The target is a secretion system C-terminal sorting domain-containing protein from Phaeodactylibacter xiamenensis: MNCFHQDDMVEWQLGDCMLTNTKTEEVPAEAITCYPNPATDALFLFTTRDHLIDRVAIFNLGGRPIAETILQGGQPLSVRELSKGIYAVTVIFEDGAVGRTKFVKQ

The starting design is a 74-residue minibinder: PSDAELDRIALEAFELVIEERQGKPPSDEEIDLMADQKQEEYGLSDKDKAKVKRIFTRNAKNFRAYLAALRASQ

The two are predicted to dock like this:
Amino acid sequence: MNCFHQDDMVEWQLGDCMLTNTKTEEVPAEAITCYPNPATDALFLFTTRDHLIDRVAIFNLGGRPIAETILQGGQPLSVRELSKGIYAVTVIFEDGAVGRTKFVKQ
Amino acid sequence: PSDAELDRIALEAFELVIEERQGKPPSDEEIDLMADQKQEEYGLSDKDKAKVKRIFTRNAKNFRAYLAALRASQ
């Protein structure tokens, strides 16, 4: 695992790595997917993690929050009211890990 | 295969099975067969097969809860 060479970071790389590594666990993109995708009314989040999902936030591509919800055990995530388009989803697990995925609304 | 590859293999396989079953989760017996099939297809170790099977089992349980919640909301 490497610290970023990202432009907005300075560098002492060790300091930035420690901040990002010691607090936030990032879930790999392969570990979460939306179903169905495309979605029309509601969707489910498949995950490879053993931890429960605590909450979910949906954003449009401009990064503006569209919906935020506490998602407990198996509850559907309603997307019926969203206009057609691509949406980003941030998933927060009960252990504090954060994952991100996307879906297409039709 | 790496952990990320196992994740991808597991979720892709599960999604395809849900599609083949017209939106219904696999049974425990079908999950056993799915895990065996992925072990054979990708040459998975017994440890990696067990991980994939655990992913299938947990997602099937959670998907059943999701379907029940959808039905109750109608």
């Amino acid at each position: 695992m490497n610290c970023f060479h990202q432009d907005d970071m300075v560098e002492w790389q060790l300091g930035d790595c420690m901040l990002t590594n010691t607090k936030t666990e990032e879930v790999p993109a392969e570990a979460i997917t939306c179903y169905p995708n495309p979605a029309t009314d509601a969707l489910f989040l498949f995950t490879t993690r053993d931890h429960l999902i605590d909450r979910v936030a949906i954003f449009n591509l401009g990064g503006r929050p569209i919906a935020e919800t506490i998602l407990q055990g198996g509850q559907p995530l309603s997307v019926r009211e969203l206009s057609k388009g691509i949406y980003a989803v941030t998933v927060i697990f009960e252990d504090g890990a954060v994952g991100r995925t996307k879906f297409v609304k039709q | 295969p790496s952990d990320a590859e196992l994740d991808r293999i597991a979720l892709e396989a599960f999604e395809l099975v849900i599609e083949e079953r017209q939106g219904k989760p696999p049974s425990d017996e079908e999950i056993d067969l799915m895990a065996d099939q992925k072990q054979e297809e990708y040459g998975l170790s017994d440890k990696d097969k067990a991980k994939v099977k655990r992913i299938f089992t947990r997602n099937a349980k959670n998907f059943r809860a999701y379907l029940a919640a959808l039905r109750a909301s109608q």

The binder's first and third helices lie against target strands bearing the aromatic residues Tyr35, Phe44 and Phe46. On one side are the target's Glu30, Ala31 and a loop running from Thr48 to Asp50; on the other is a loop containing Gly73, Gly74 and Pro76. All structures and binding outcomes here come from a predictive model, not from measurement.

Each candidate mutates the binder and is compared with the current lead, initially the starting design.

## Candidate 1: position 59

Asn59, in the binder's third helix, packs against the target's Phe46 and hydrogen bonds to the backbone of Thr47. Mutating Asn59 to Leu is predicted to weaken binding. Leucine still meets Phe46 but cannot make the hydrogen bond, which probably leaves a polar backbone group on the target without its partner.

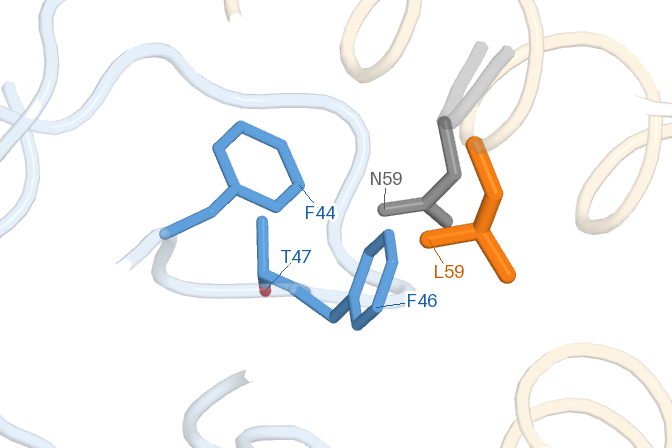
Asn59 to Leu beside the target's Phe44, Phe46 and Thr47, with the old side chain gray, the new one orange and target residues blue. The close-ups each come from a single predicted structure, whose polar contacts are dashed; the text follows the consensus of the predictions, so the two can differ.

## Candidate 2: position 15

In the first helix, Glu15 rests on the target's Tyr35. With Glu15 to Asp, computed binding goes down. The shorter side chain has no steady target contact. Elsewhere, the binder gains contacts with the target's Phe44 and Ala42 but loses some with Glu30 and Ala31. Aspartate's limited reach and poorer fit in helices may both contribute.

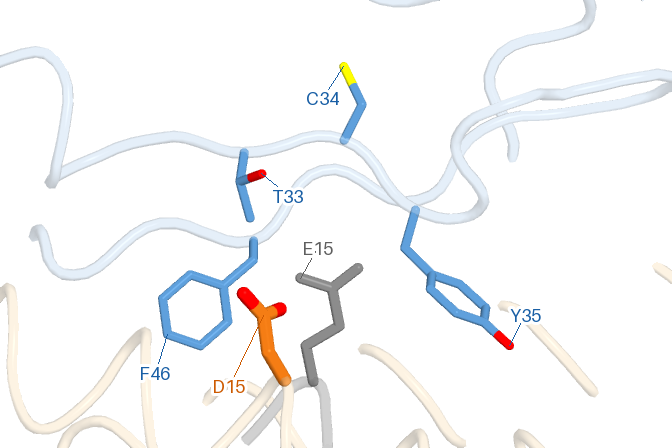
Glu15 to Asp, with the target's Thr33, Cys34, Tyr35 and Phe46.

## Candidate 3: position 58

Arg58, in the third helix, forms a salt bridge with the target's Asp50. Changing Arg58 to Gln makes the design less likely to bind, by the model. Glutamine hydrogen bonds to the backbone of the target's Arg49 instead, which apparently does not make up for removing a positive charge near Asp50.

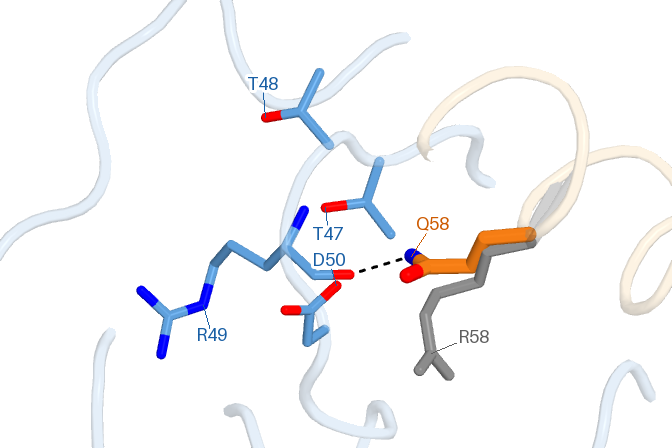
Arg58 to Gln beside target residues Thr47 through Asp50.

## Candidate 4: position 8

Arg8, early in the first helix, lies against the target's Glu30. The mutation Arg8 to Tyr is predicted to be damaging. Tyrosine only grazes Glu30, and although the binder's Phe14 gains the target's Phe44, its Asp7 and Leu11 lose Ala31, and Leu11 also loses Ile32. A flexible, positive side chain probably suits this acidic neighbor better than a neutral ring.

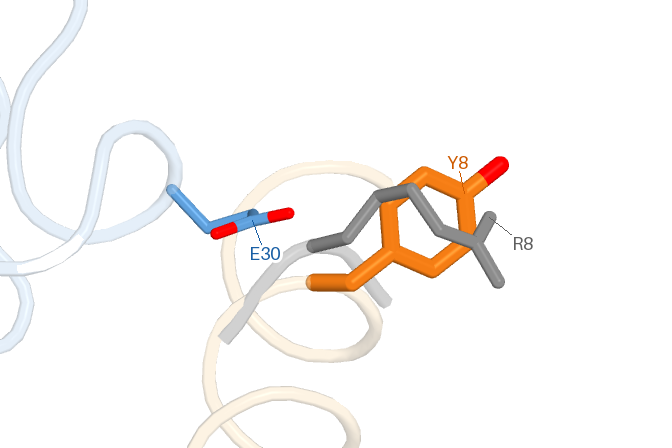
Arg8 to Tyr next to the target's Glu30.

## Candidate 5: positions 11, 63 and 66

This candidate combines Leu11 to Tyr, Phe63 to Met and Tyr66 to Gln. Leu11 nestles among the target's Ala31 to Thr33 and Phe46 to Thr48, while Phe63 touches Tyr35, Phe44 and Phe46. Tyr66 contacts Leu43, Phe44, Gly74 and Pro76, and shares a backbone-to-backbone hydrogen bond with Gly74.

Computed binding falls sharply, and the model cannot place the binder with confidence. Crowding at position 11 and the loss of aromatic rings at 63 and 66 are plausible causes, but cannot be separated.

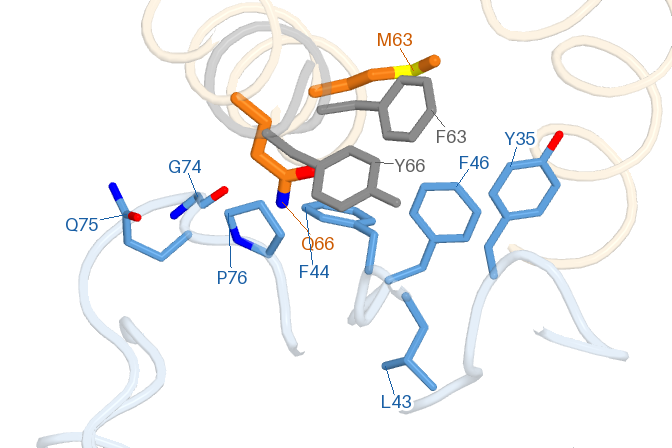
Tyr66 to Gln and Phe63 to Met, overlaid on the earlier design's pose, near the target's Tyr35, Phe44, Phe46 and Pro76.

## Candidate 6: position 15

The binder's Glu15, which touches the target's Tyr35, is mutated again. Glu15 to Gln is predicted to be tolerated, with essentially no change, and the lead stays as it is. Glutamine leans on the target's Phe46 instead. Compared with aspartate, this suggests that staying in touch with the aromatic surface matters more than negative charge.

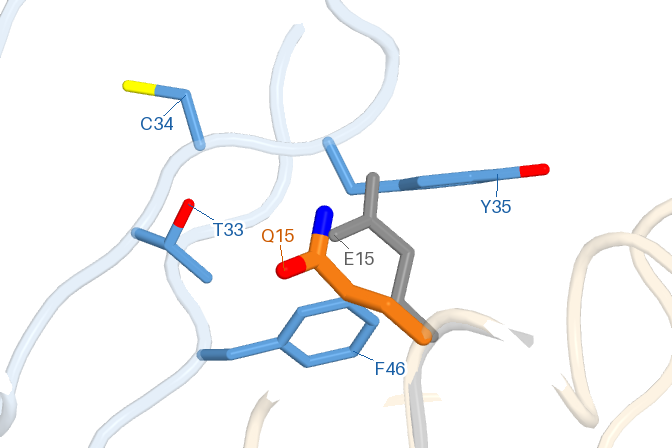
Glu15 to Gln, with the target's Thr33, Cys34, Tyr35 and Phe46.

## Candidate 7: position 58

Arg58 to Met puts a long nonpolar side chain in place of the one paired with the target's Asp50. The candidate is predicted to bind more weakly. Methionine settles against the target's Thr47, Thr48 and Arg49 but, like glutamine, offers Asp50 no opposite charge. In this design, extra packing seems a poor exchange for arginine.

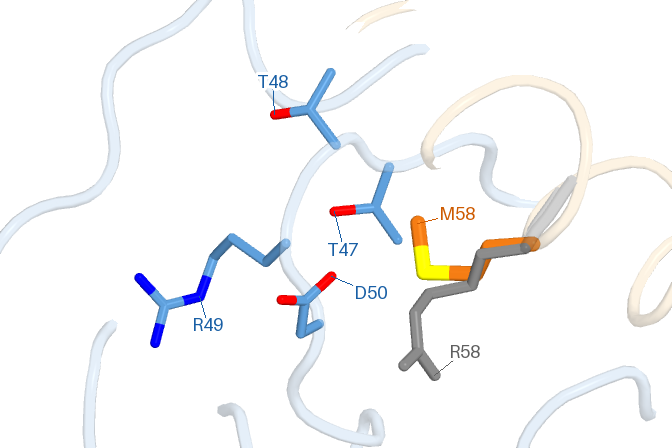
Arg58 to Met beside target residues Thr47 through Asp50.

## Candidate 8: positions 15, 62 and 65

Here Glu15 to Val accompanies two mutations in the third helix, Asn62 to Glu and Ala65 to Ile. On the target, Glu15 touches Tyr35, Asn62 touches Phe44, and Ala65 only just reaches Gly74. Computed binding goes up, and this candidate becomes the current lead, carrying all three mutations forward.

Val15 packs against Phe46, Glu62 keeps Phe44 and adds Gly73, and Ile65 rests on Gly74. Glycines have no side chain, so larger binder residues can plausibly fill the space over them, though no single mutation can take the credit. The binder's Arg58 loses its salt bridge to Asp50, so that particular pairing appears dispensable in this setting.

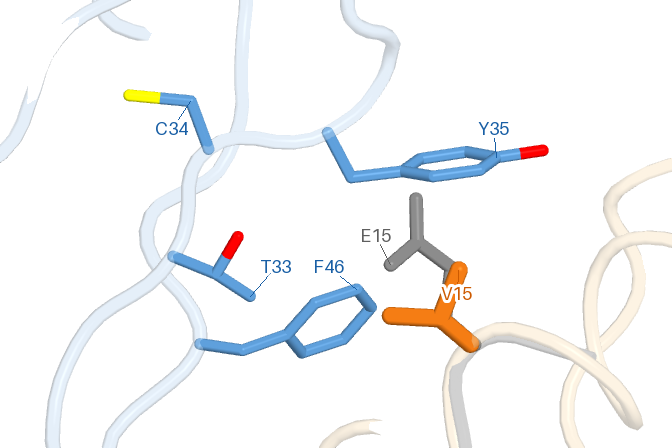
Glu15 to Val, with the target's Thr33, Cys34, Tyr35 and Phe46.

## Candidate 9: positions 6, 14 and 18

Leu6 to Ile, Phe14 to Ile and Ile18 to Val all fall in the first helix. Leu6 has no regular target contact, Phe14 meets the target's Phe46, and Ile18 meets Tyr35. Together they are predicted to weaken binding greatly, leaving no reliable binding position. Smaller side chains at 14 and 18 may fall short of the target's rings, and branching close to the backbone may strain the helix.

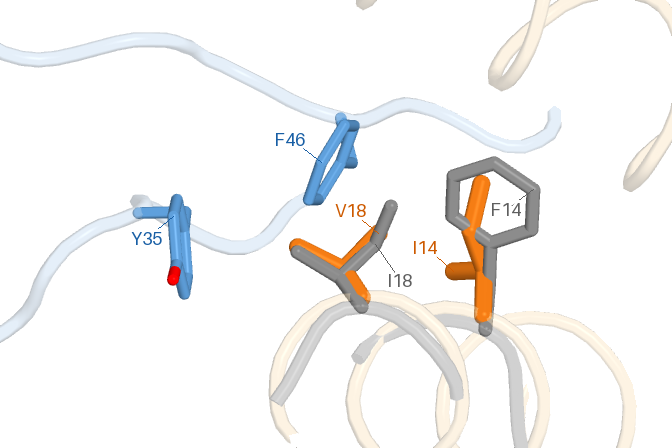
Ile18 to Val and Phe14 to Ile, with the target's Tyr35 and Phe46.

## Candidate 10: positions 4, 11 and 54

The mutations are Ala4 to Glu, Leu11 to Gln and Arg54 to Lys. Ala4 brushes the target's Glu30, Leu11 sits between the stretches around Ile32 and Phe46, and Arg54 has no lasting target contact. By the model, this candidate is far less likely to bind, and its placement is uncertain. Burying a polar amide at 11 could be costly, as could bringing a negative charge toward Glu30.

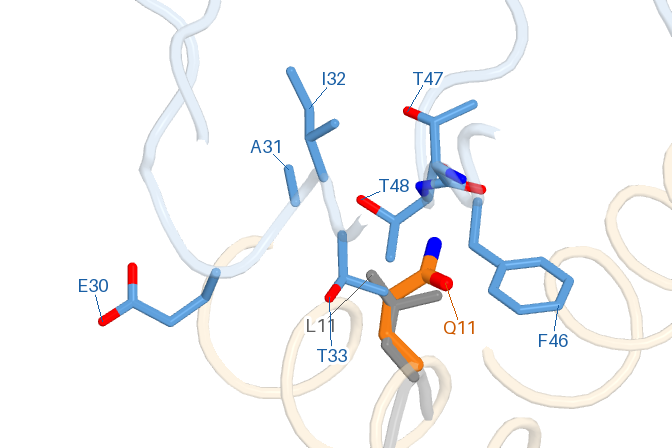
Leu11 to Gln, overlaid on the earlier design's pose, among the target's Glu30 to Thr33 and Phe46 to Thr48.

## Candidate 11: position 54

Arg54 to Gln alters a third-helix residue that makes no steady contact with the target. Computed binding stays about level, and the mutation is not kept. Glutamine also stays clear of the target, which probably explains the indifference. The binder's Glu62 gains a hydrogen bond to the backbone of the target's Gly74, without evident benefit.

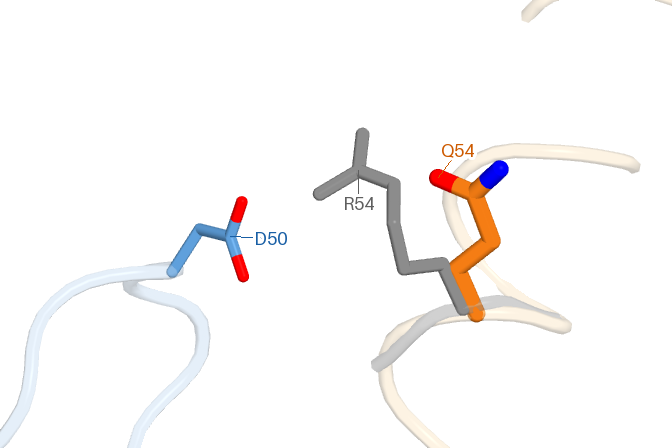
Arg54 to Gln, with the target's Asp50.

## Candidate 12: position 18

Ile18 packs against the target's Tyr35. Replacing it, Ile18 to Met, is predicted to be tolerated but no better, so isoleucine stays. Methionine reaches both Tyr35 and Phe46. Meanwhile the binder's Tyr66 loses the target's Leu43 and its backbone bond to Gly74, and Ala69 loses Pro76. The gain and the losses may roughly cancel.

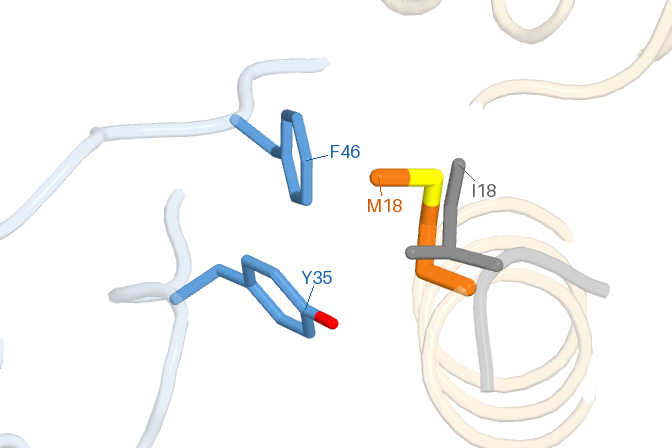
Ile18 to Met beside the target's Tyr35 and Phe46.

## Candidate 13: positions 7, 63 and 66

Asp7 to Thr joins Phe63 to Trp and Tyr66 to Phe. Asp7 touches the target's Glu30 and Ala31 and hydrogen bonds to Thr48. Phe63 sits on the target's aromatic cluster, and Tyr66 on Leu43, Phe44 and Pro76, with its backbone bonded to Gly74.

The combination is predicted to be severely damaging, and no convincing complex emerges. Tryptophan may be too bulky for the cluster, or threonine may miss Thr48; the individual effects are unknown.

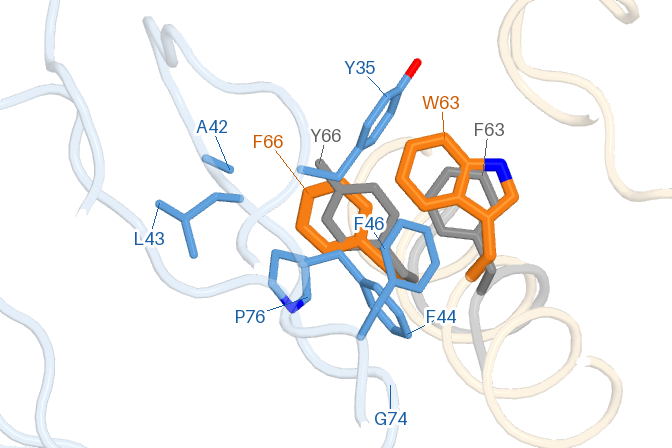
Tyr66 to Phe and Phe63 to Trp, overlaid on the earlier design's pose, near the target's Tyr35, Phe44, Phe46 and Pro76.

## Candidate 14: position 56

Phe56 lies in the third helix, without steady target contact. With Phe56 to Trp, the design is predicted to bind more tightly and becomes the current lead.

Tryptophan does not engage the target either. The binder's Glu62 gains a hydrogen bond to the backbone of the target's Gly74, but that bond also appeared with Arg54 to Gln and brought no gain, so contacts alone do not explain the result. The larger ring might steady the binder's own fold.

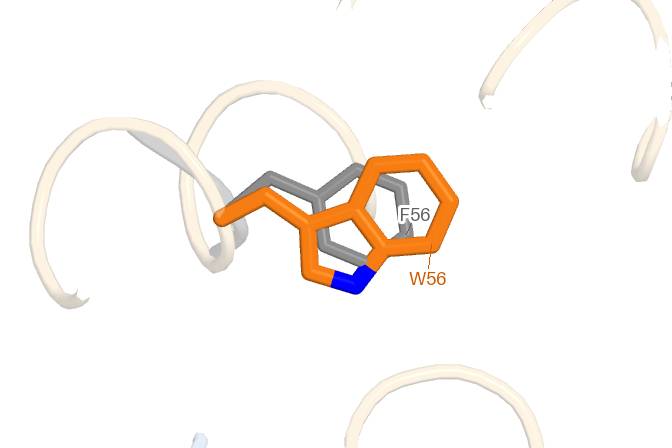
Phe56 to Trp, with no target residue near enough to be drawn.

## Candidate 15: positions 63, 66 and 70

This candidate carries Phe63 to Leu, Tyr66 to Phe and Leu70 to Ile. Phe63 contacts the target's Tyr35, Phe44 and Phe46, Tyr66 spans Leu43, Phe44, Gly74 and Pro76, and Leu70 touches Pro76. Computed binding drops steeply.

Leu63 retains only Phe44, while Ile70 still meets Pro76. Phe66 adds Ala42 but loses Gly74, including the backbone bond, and Glu62 loses its bond to Gly74 too. Thinner aromatic packing and a looser hold on the loop are likely contributors, though neither is tested alone.

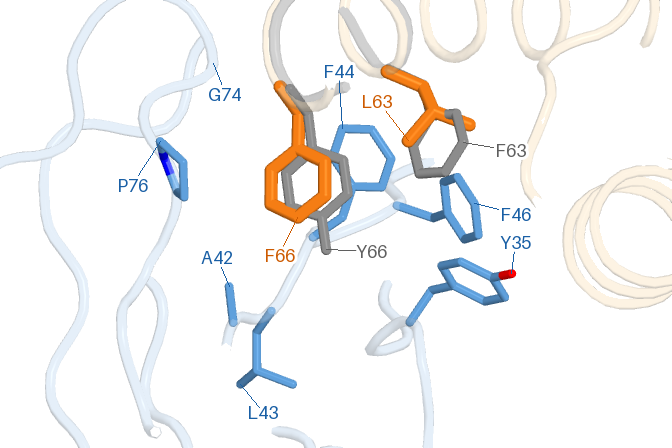
Tyr66 to Phe and Phe63 to Leu, with target residues including Tyr35, Ala42, Phe44, Phe46 and Gly74.

## Candidate 16: positions 18, 66 and 69

Ile18 to Arg is combined with Tyr66 to Trp and Ala69 to Gly. Ile18 rests on the target's Tyr35, Tyr66 lies between Phe44 and the Gly74 loop, and Ala69 touches Pro76. The candidate is predicted to bind much more weakly, with no dependable placement. A charge at a nonpolar contact, an oversized ring and a helix-loosening glycine could each be responsible.

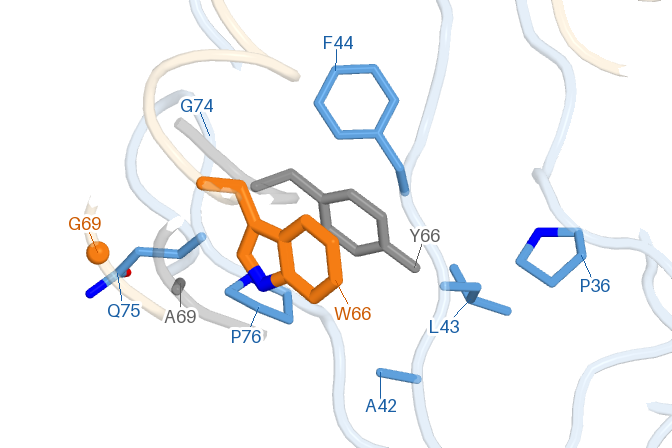
Tyr66 to Trp and Ala69 to Gly, overlaid on the earlier design's pose, near the target's Leu43, Phe44, Gly74 and Pro76.

## What this target wants

The best design overall is candidate 14, which carries Glu15 to Val, Phe56 to Trp, Asn62 to Glu and Ala65 to Ile. It is predicted to bind far more tightly than the starting design, through a confidently modelled interface.

Its sequence is: PSDAELDRIALEAFVLVIEERQGKPPSDEEIDLMADQKQEEYGLSDKDKAKVKRIWTRNAKEFRIYLAALRASQ

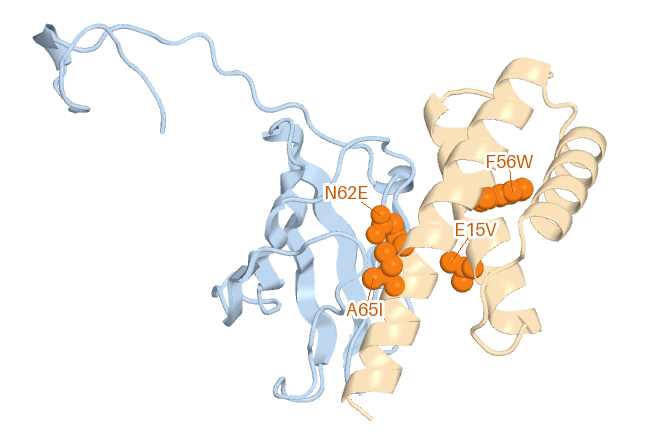
The final complex, with the target pale blue, the binder pale orange and side chains that differ from the start as orange spheres.

The predictions favor nonpolar cover for the target's Tyr35, Phe44 and Phe46, supplied by the binder's Phe14, Val15, Ile18 and Phe63, with Leu11 fitting alongside. Glutamine at 15 and methionine at 18 are also tolerated. Over the target's loop from Gly73 to Pro76, they favor Tyr66 flanked by Glu62, Ile65, Ala69 and Leu70. Away from the interface, they prefer tryptophan to phenylalanine at 56.

At the polar edge, the model favors the binder's Asn59 bonding to the target's Thr47 backbone, Arg8 beside Glu30, and arginine at 58, while Asp7 keeps its hydrogen bond to Thr48. In the final complex, the binder's Arg58 bonds to the backbone of the target's Arg49, and Arg54 supplies the salt bridge to Asp50.

The predictions argue against aspartate at 15 and against trading Arg8, Arg58 or Asn59 for the residues tried here. Every candidate that alters Leu11, Phe14, Phe63 or Tyr66 has much weaker computed binding. Those positions were only mutated in combinations, so their separate importance is uncertain, but preserving their size and chemistry is the safer choice.